The target is the esterase TesA from Alphaproteobacteria.

Target sequence: MGFLSEISLFRYGASRALRKLCVAIAASVALTVPALAENITIAALGDSLTQGYGLPQEEGFVPQLQAWLSAQGAEATLINAGVSGDTTAGGLSRVAWTLTDDVDAMIVALGGNDLLRGIAPEVSRANLVGILDAAQQKGVPVMLVGVPAPNNYGPEYKAAFDAIYPELATQYEALHFESFLSAITERQDMQGAMRIYMQPDGIHPSAKGVALIVEAMGPSVLELISRAR

Starting binder sequence: VTEEEKRIKKIEKIINKEFKNGFDINPEKIKQMKEEYGLDDEGMKLVASMFMNGRSELPKNASEEEIKRFREMMKELNKYFSF

Predicted complex (target, then binder):
Amino acid sequence: MGFLSEISLFRYGASRALRKLCVAIAASVALTVPALAENITIAALGDSLTQGYGLPQEEGFVPQLQAWLSAQGAEATLINAGVSGDTTAGGLSRVAWTLTDDVDAMIVALGGNDLLRGIAPEVSRANLVGILDAAQQKGVPVMLVGVPAPNNYGPEYKAAFDAIYPELATQYEALHFESFLSAITERQDMQGAMRIYMQPDGIHPSAKGVALIVEAMGPSVLELISRAR
Amino acid sequence: VTEEEKRIKKIEKIINKEFKNGFDINPEKIKQMKEEYGLDDEGMKLVASMFMNGRSELPKNASEEEIKRFREMMKELNKYFSF
Repeated sequence: MGFLSEISLFRYGASRALRKLCVAIAASVALTVPALAENITIAALGDSLTQGYGLPQEEGFVPQLQAWLSAQGAEATLINAGVSGDTTAGGLSRVAWTLTDDVDAMIVALGGNDLLRGIAPEVSRANLVGILDAAQQKGVPVMLVGVPAPNNYGPEYKAAFDAIYPELATQYEALHFESFLSAITERQDMQGAMRIYMQPDGIHPSAKGVALIVEAMGPSVLELISRAR
Repeated sequence: VTEEEKRIKKIEKIINKEFKNGFDINPEKIKQMKEEYGLDDEGMKLVASMFMNGRSELPKNASEEEIKRFREMMKELNKYFSF
């Protein structure tokens, strides 16, 4: 009786140990495979701020963000889908072509031209809904970059426009980044910052201004990459 | 740096003057501002940027009509710059 019981426990224990080893090997393989193979392709859908207007190609937002991500050890490739002058309607018209099968995540930075043209906030919202629907249908996680309306637009317009980005980000479970230029415009020394970090037109960042934007936005882009894996 | 500070202050004075008297948004007003103050296209871009970046604001007691005219002015200034 005792001899057979010990043999049974030994076989049961060996079978359990073998299963635990197989699970550990499988878990180790699963943990290594994603780290070896997963380059994340990110489409940056935007306007002149995304496109890099007025800068040498290496100094624009996309190349600087690409370099920053590489310095963090992130495996990501950025596609510059910025078009100078684009509104939310312009972005909507081209989102299907932007979302090729190899795109794993998207950054959406649009609305500044909507403000400049006085587009009704409801129209801008509807266009961003269309962009987010397209990404959702393809299972592409999004980071939505906000555009704060100036106080001069009046409290009703400002409230309606500013609310678009956090509300849609919540509705679509997207990341929300406050604004493209906030790293420059929210500095305590804003007057001095404009000379260093903005181009002479006062609305496009310099290469140094892009570096501040990338430093501020980069951690949120790392989170976007994590969501795409 | 000193020349840029002088340019910024000049633009701020122009904005305050034009808003004090109401701001009639039309192509002739924009042309008149360029001619009266000697503003080139870069100067007009800087005017618009000061409103977008919060460096210049409407008077605190601006009426709803003045706010509407400001938005129409921004549409006209969009001819000189865009994102």

All structures and outcomes here come from computation, so they reflect predictions rather than measured affinities.

The mutation N78S shortens a residue in binder helix 4 that rests against target L116 and hydrogen bonds to target R117. The sequence containing it is predicted to bind more tightly and becomes the reference, the design from which variants are made and against which they are judged. Serine keeps the L116 contact without the hydrogen bond, suggesting that a compact fit matters more here than that bond.

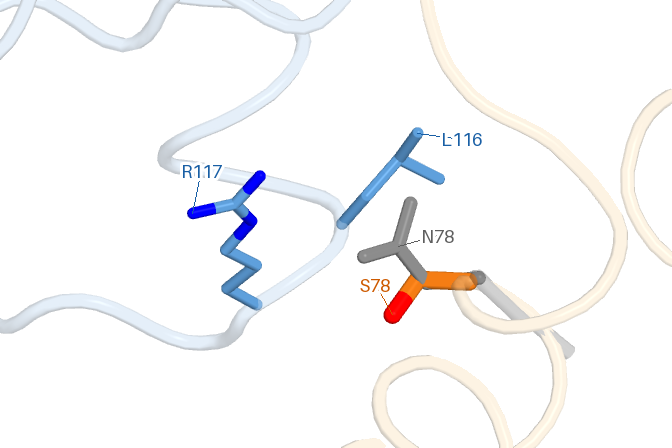
N78S beside target L116 and R117, with the old side chain gray, the new one orange and target residues blue. Throughout, dashed lines are the polar contacts of just the one model drawn; the text goes by what most predictions agree on, which may be fewer bonds.

V1M changes the binder's first residue, which has no lasting contact with the target. The mutation leaves the predicted stability of the complex about the same and is not kept. Methionine finds no steady partner either, probably because this end of the chain lies outside the interface.

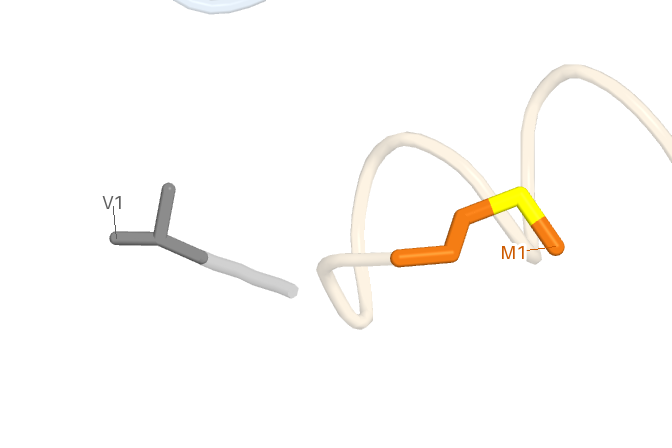
V1M, with the old binder overlaid on the new pose and no target residue near enough to draw.

E57S replaces a binder loop glutamate that hydrogen bonds to target N151. With this mutation the modelled interaction is undermined, and the reference stands. Serine only grazes target N152 and appears too short to maintain the bond to N151.

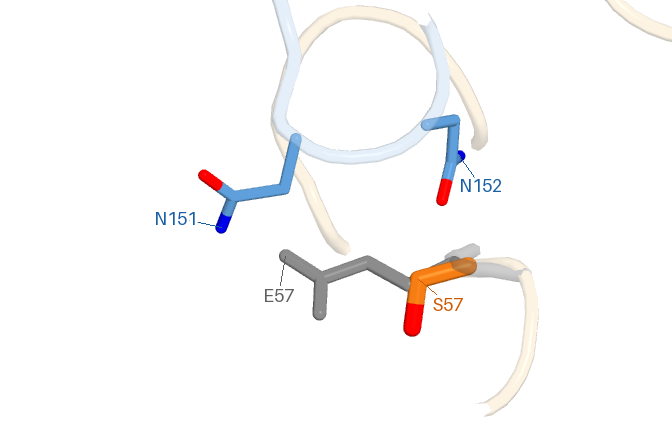
E57S beside target N151 and N152.

E57L exchanges the same partner of target N151 for a hydrophobic side chain. Carrying it, the binder is expected to attach less firmly, so glutamate stays. Leucine makes no steady target contact. Backbone hydrogen bonds from binder S56 and L58 to target N152 give way to one from binder R55, and binder E64 nears the like-charged target E156. Losing the polar anchor may let the loop shift.

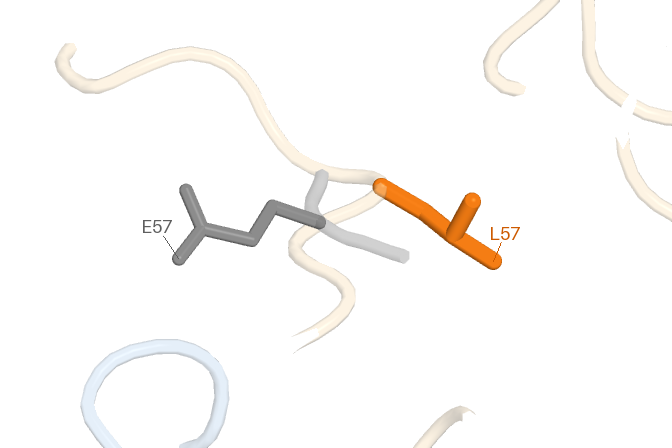
E57L, with the old binder overlaid on the new pose and no target residue near enough to draw.

E57W puts a bulky aromatic ring in place of that glutamate and its bond to target N151. This sequence is predicted to bind far more loosely and is set aside. No reliable bound arrangement emerges, but the serine, leucine and tryptophan variants together suggest a need for glutamate's combination of reach and polarity.

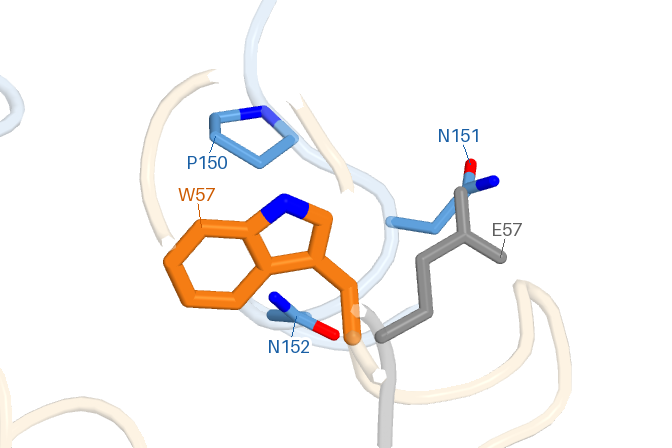
E57W overlaid on the reference pose, beside target P150, N151 and N152.

S56P alters the adjacent binder loop residue, whose backbone hydrogen bonds to target N152. The mutation stabilizes the modelled complex and enters the reference. Proline retains the bond, while N152 gains a contact with binder F23 and a hydrogen bond to the backbone of binder F51. Binder L58 loses its bond and packing with N152, and binder E64 approaches target E156. Proline's ring restricts the backbone, which may hold the loop in a shape favorable enough to outweigh these costs.

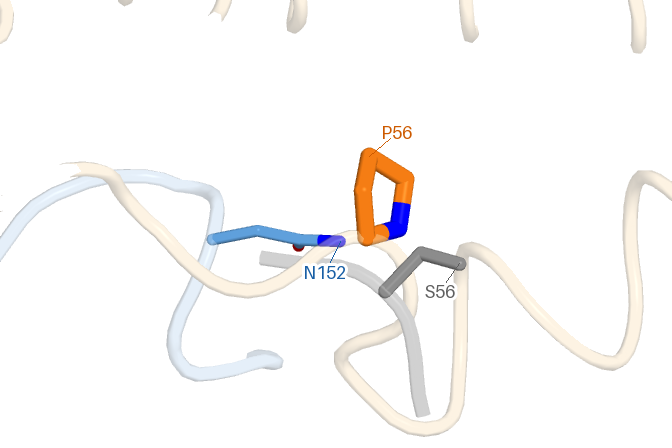
S56P beside target N152, with the old binder overlaid on the new pose.

G54V adds a branched side chain where a binder loop glycine just brushes target P150 and N152. The predicted interaction is severely undermined, and glycine is retained. The variant cannot be placed on the target with confidence. Valine may lack room here, or the loop may need backbone angles that only glycine readily adopts.

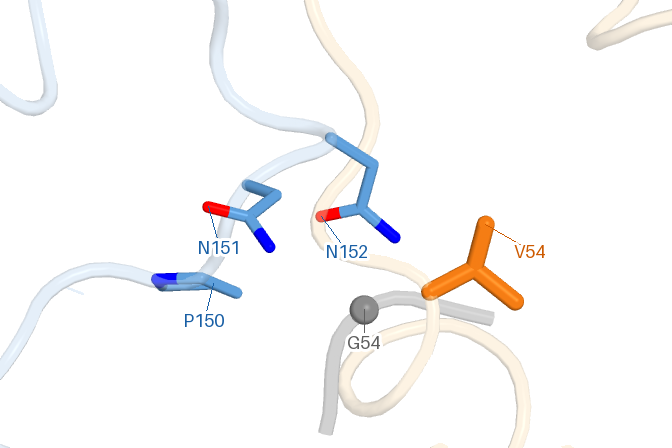
G54V overlaid on the reference pose, beside target P150, N151 and N152.

S49N enlarges a serine in binder helix 3 that lies against target G202 and I203. Carrying it, the binder is expected to attach much less firmly, and the mutation is dropped. Its binding geometry is uncertain, though a plausible cause is crowding so close to the target loop.

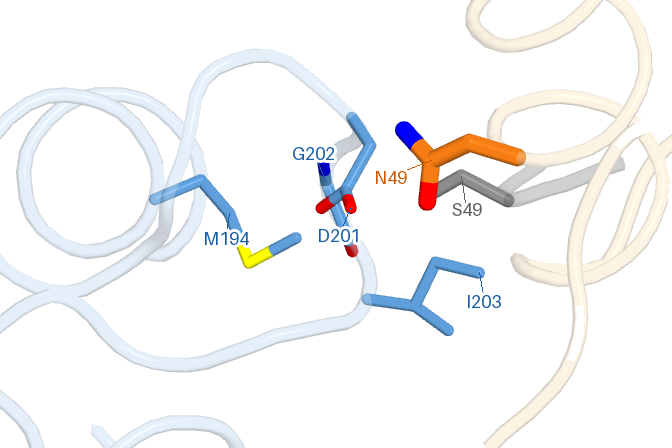
S49N beside target M194, D201, G202 and I203.

F81I replaces a ring in the binder's tail that contacts target L116 and I203. The sequence containing it is predicted to bind more tightly and becomes the reference. Isoleucine keeps both partners. Elsewhere, binder L58 regains its packing with target N152, and binder S49 loses its packing with target G202. The smaller aliphatic group may fit this hydrophobic surface better, although the contacts alone do not explain the gain.

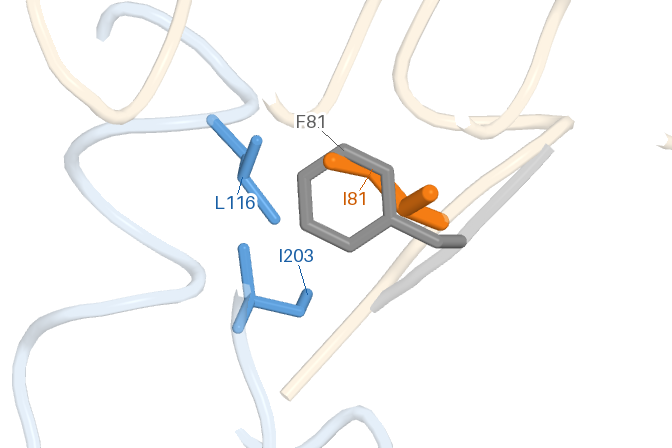
F81I beside target L116 and I203.

A48N introduces an amide in binder helix 3, where alanine has no persistent target contact. The mutation greatly destabilizes the computed complex and is not kept. Asparagine skims target L116, while binder I81 trades L116 for target D201 and binder S49 again meets target G202. The larger polar group seems to disturb the hydrophobic packing around L116.

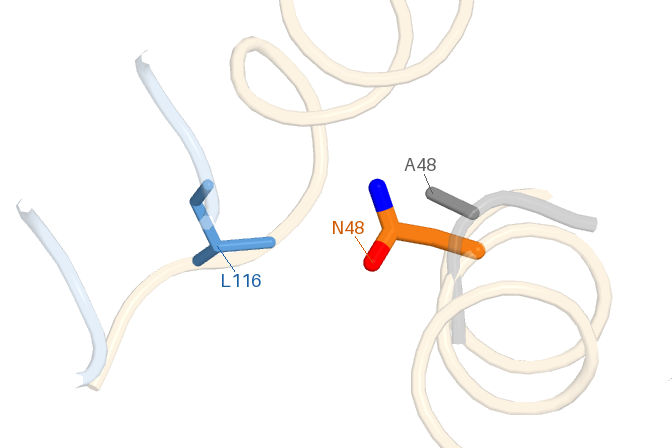
A48N beside target L116.

E4L removes the charge from a residue in binder helix 1 that leans on target P200. The modelled interaction weakens, and the reference stands. Leucine still touches P200, but the hydrogen bond to the backbone of target G202 passes from binder N53 to binder S49. That shift or the lost charge could be responsible.

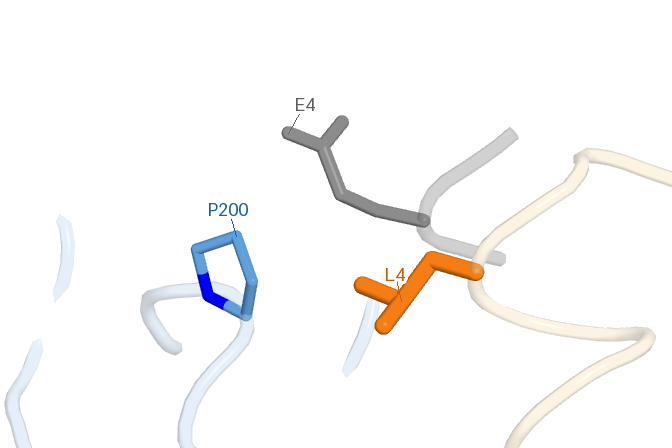
E4L beside target P200.

F83N changes the binder's terminal residue, which nestles among target D47, L49, G112, L116 and I203 while its backbone hydrogen bonds to target G85 and N113. With asparagine there, the binder is predicted to attach far less firmly, so phenylalanine stays. No dependable pose results, presumably because a small amide cannot replace the ring's broad nonpolar surface.

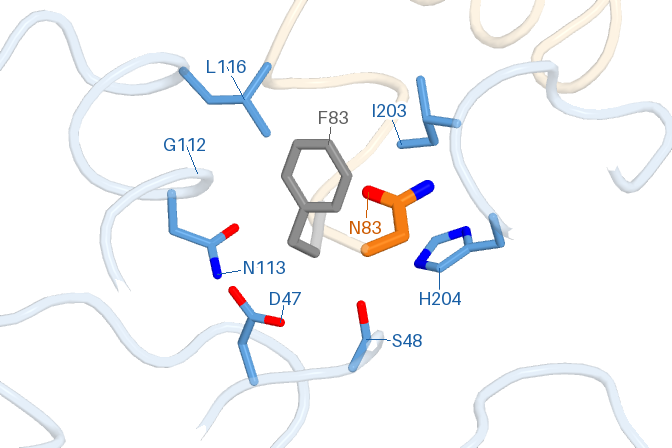
F83N overlaid on the reference pose, among target residues including D47, G112, N113, L116 and I203.

S49V removes a binder hydroxyl that, in the current reference, hydrogen bonds to the backbone of target D201. This sequence is predicted to bind far more loosely and is discarded. Valine touches target G202 and I203 without making that bond, and binder N53 loses its own bond to G202. Taken with S49N, this suggests that the site needs a side chain both very small and polar.

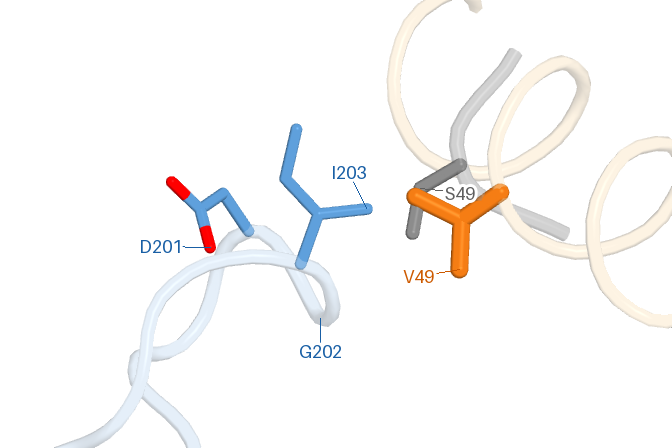
S49V beside target D201, G202 and I203.

M74Y replaces a methionine in binder helix 4 that lies against target Y153. The mutation strongly destabilizes the modelled complex, and methionine remains. Tyrosine keeps the Y153 contact and even adds a hydrogen bond to target N152, so the contacts do not account for the loss. A rigid ring may fit poorly where a flexible chain can adapt.

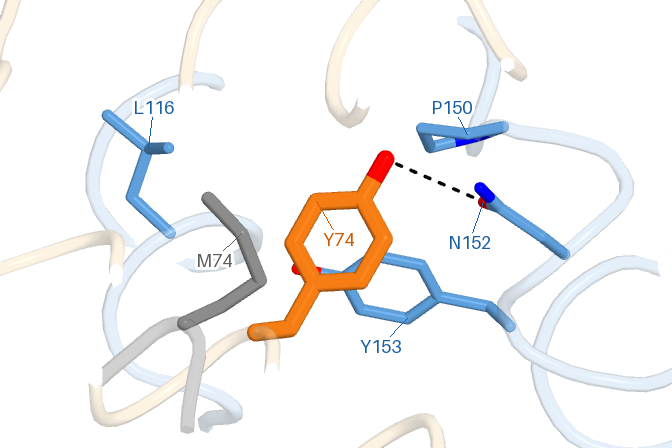
M74Y beside target L116, P150, N152 and Y153.

F83A trims away the binder ring seated among target D47, L49, G112, L116 and I203. The computed interaction is sharply undermined, and the reference is unchanged. As with asparagine, no trustworthy placement is found. Since alanine is nonpolar, the pocket probably requires bulk as well as hydrophobicity.

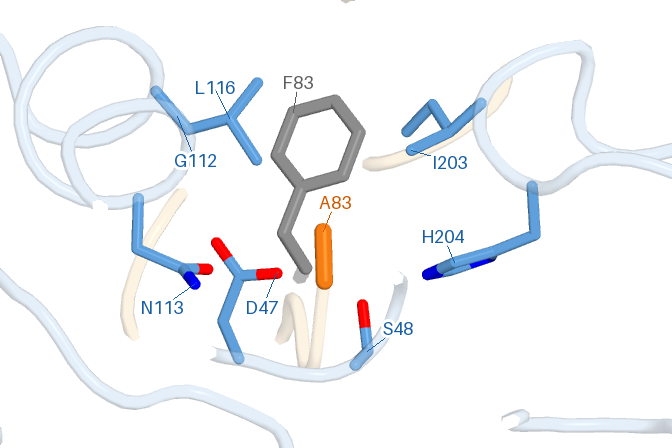
F83A overlaid on the reference pose, among target residues including D47, G112, L116, I203 and H204.

N53F substitutes a ring for the amide in binder helix 3 that hydrogen bonds to the backbone of target G202. Carrying it, the binder is expected to attach about as firmly, and the variant is not adopted. Phenylalanine reaches target L181, T185, M198 and I203. Binder T2, E12 and S49 gain contacts with target R195, Q191 and G202, respectively, while binder E4, S49 and M52 lose theirs with target P200, D201 and P150. The gains appear to offset the losses.

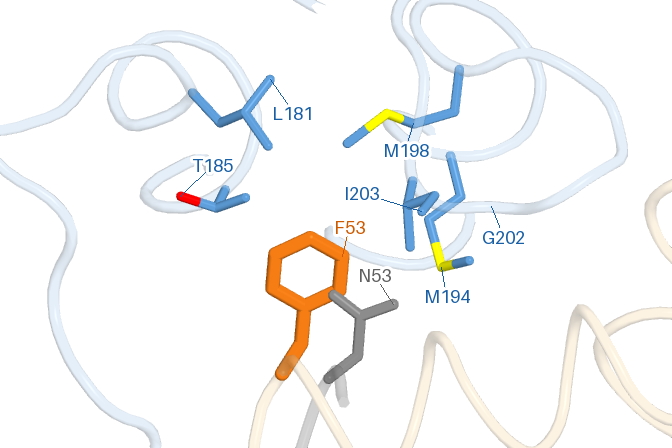
N53F beside target L181, T185, M194, M198, G202 and I203.

L46I moves the branch point of a side chain in binder helix 3 that touches target D201. The mutation leaves the predicted stability essentially unchanged and is not carried forward. Isoleucine has no steady target contact, which implies that leucine's contributes little.

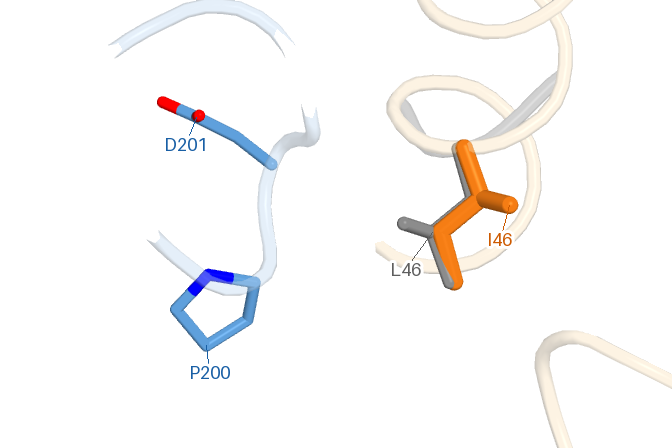
L46I beside target P200 and D201.

The best design combines N78S, S56P and F81I. It is predicted to bind far better than the starting binder, and its interface is modelled with confidence.

Final binder sequence: VTEEEKRIKKIEKIINKEFKNGFDINPEKIKQMKEEYGLDDEGMKLVASMFMNGRPELPKNASEEEIKRFREMMKELSKYISF

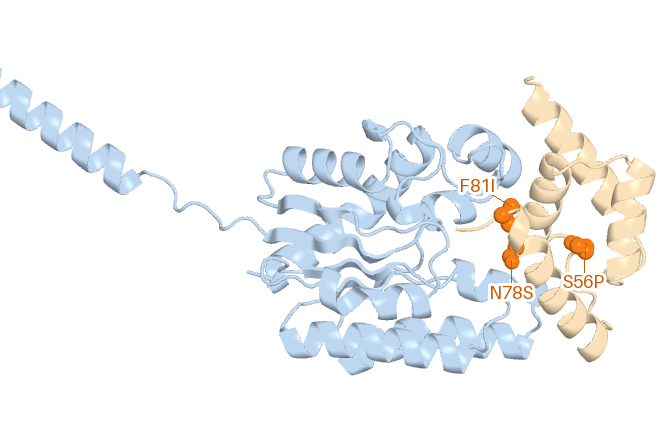
The final complex, with the target pale blue, the binder pale orange and the side chains changed by N78S, S56P and F81I as orange spheres.

The predictions favor a binder that seats a large hydrophobic ring, F83, among target D47, L49, G112, L116 and I203. Nearby, around target L116, they prefer compact binder residues: isoleucine over phenylalanine at 81, serine over asparagine at 78 and alanine over asparagine at 48. Along target D201 to I203, they favor a small hydroxyl at binder position 49, whereas position 53 accepts either an amide or an aromatic ring. Glutamate is preferred to leucine at binder position 4, beside target P200.

Against target P150 to Y153, the favored binder has glycine at 54, proline at 56, a flexible methionine at 74 and glutamate at 57, although that glutamate's bond to target N151 is not a feature of the final interface. The changes to avoid, according to the predictions, are shrinking binder F83, replacing E57 or E4 with the uncharged residues tried, and adding bulk at positions 48, 49, 54 or 74.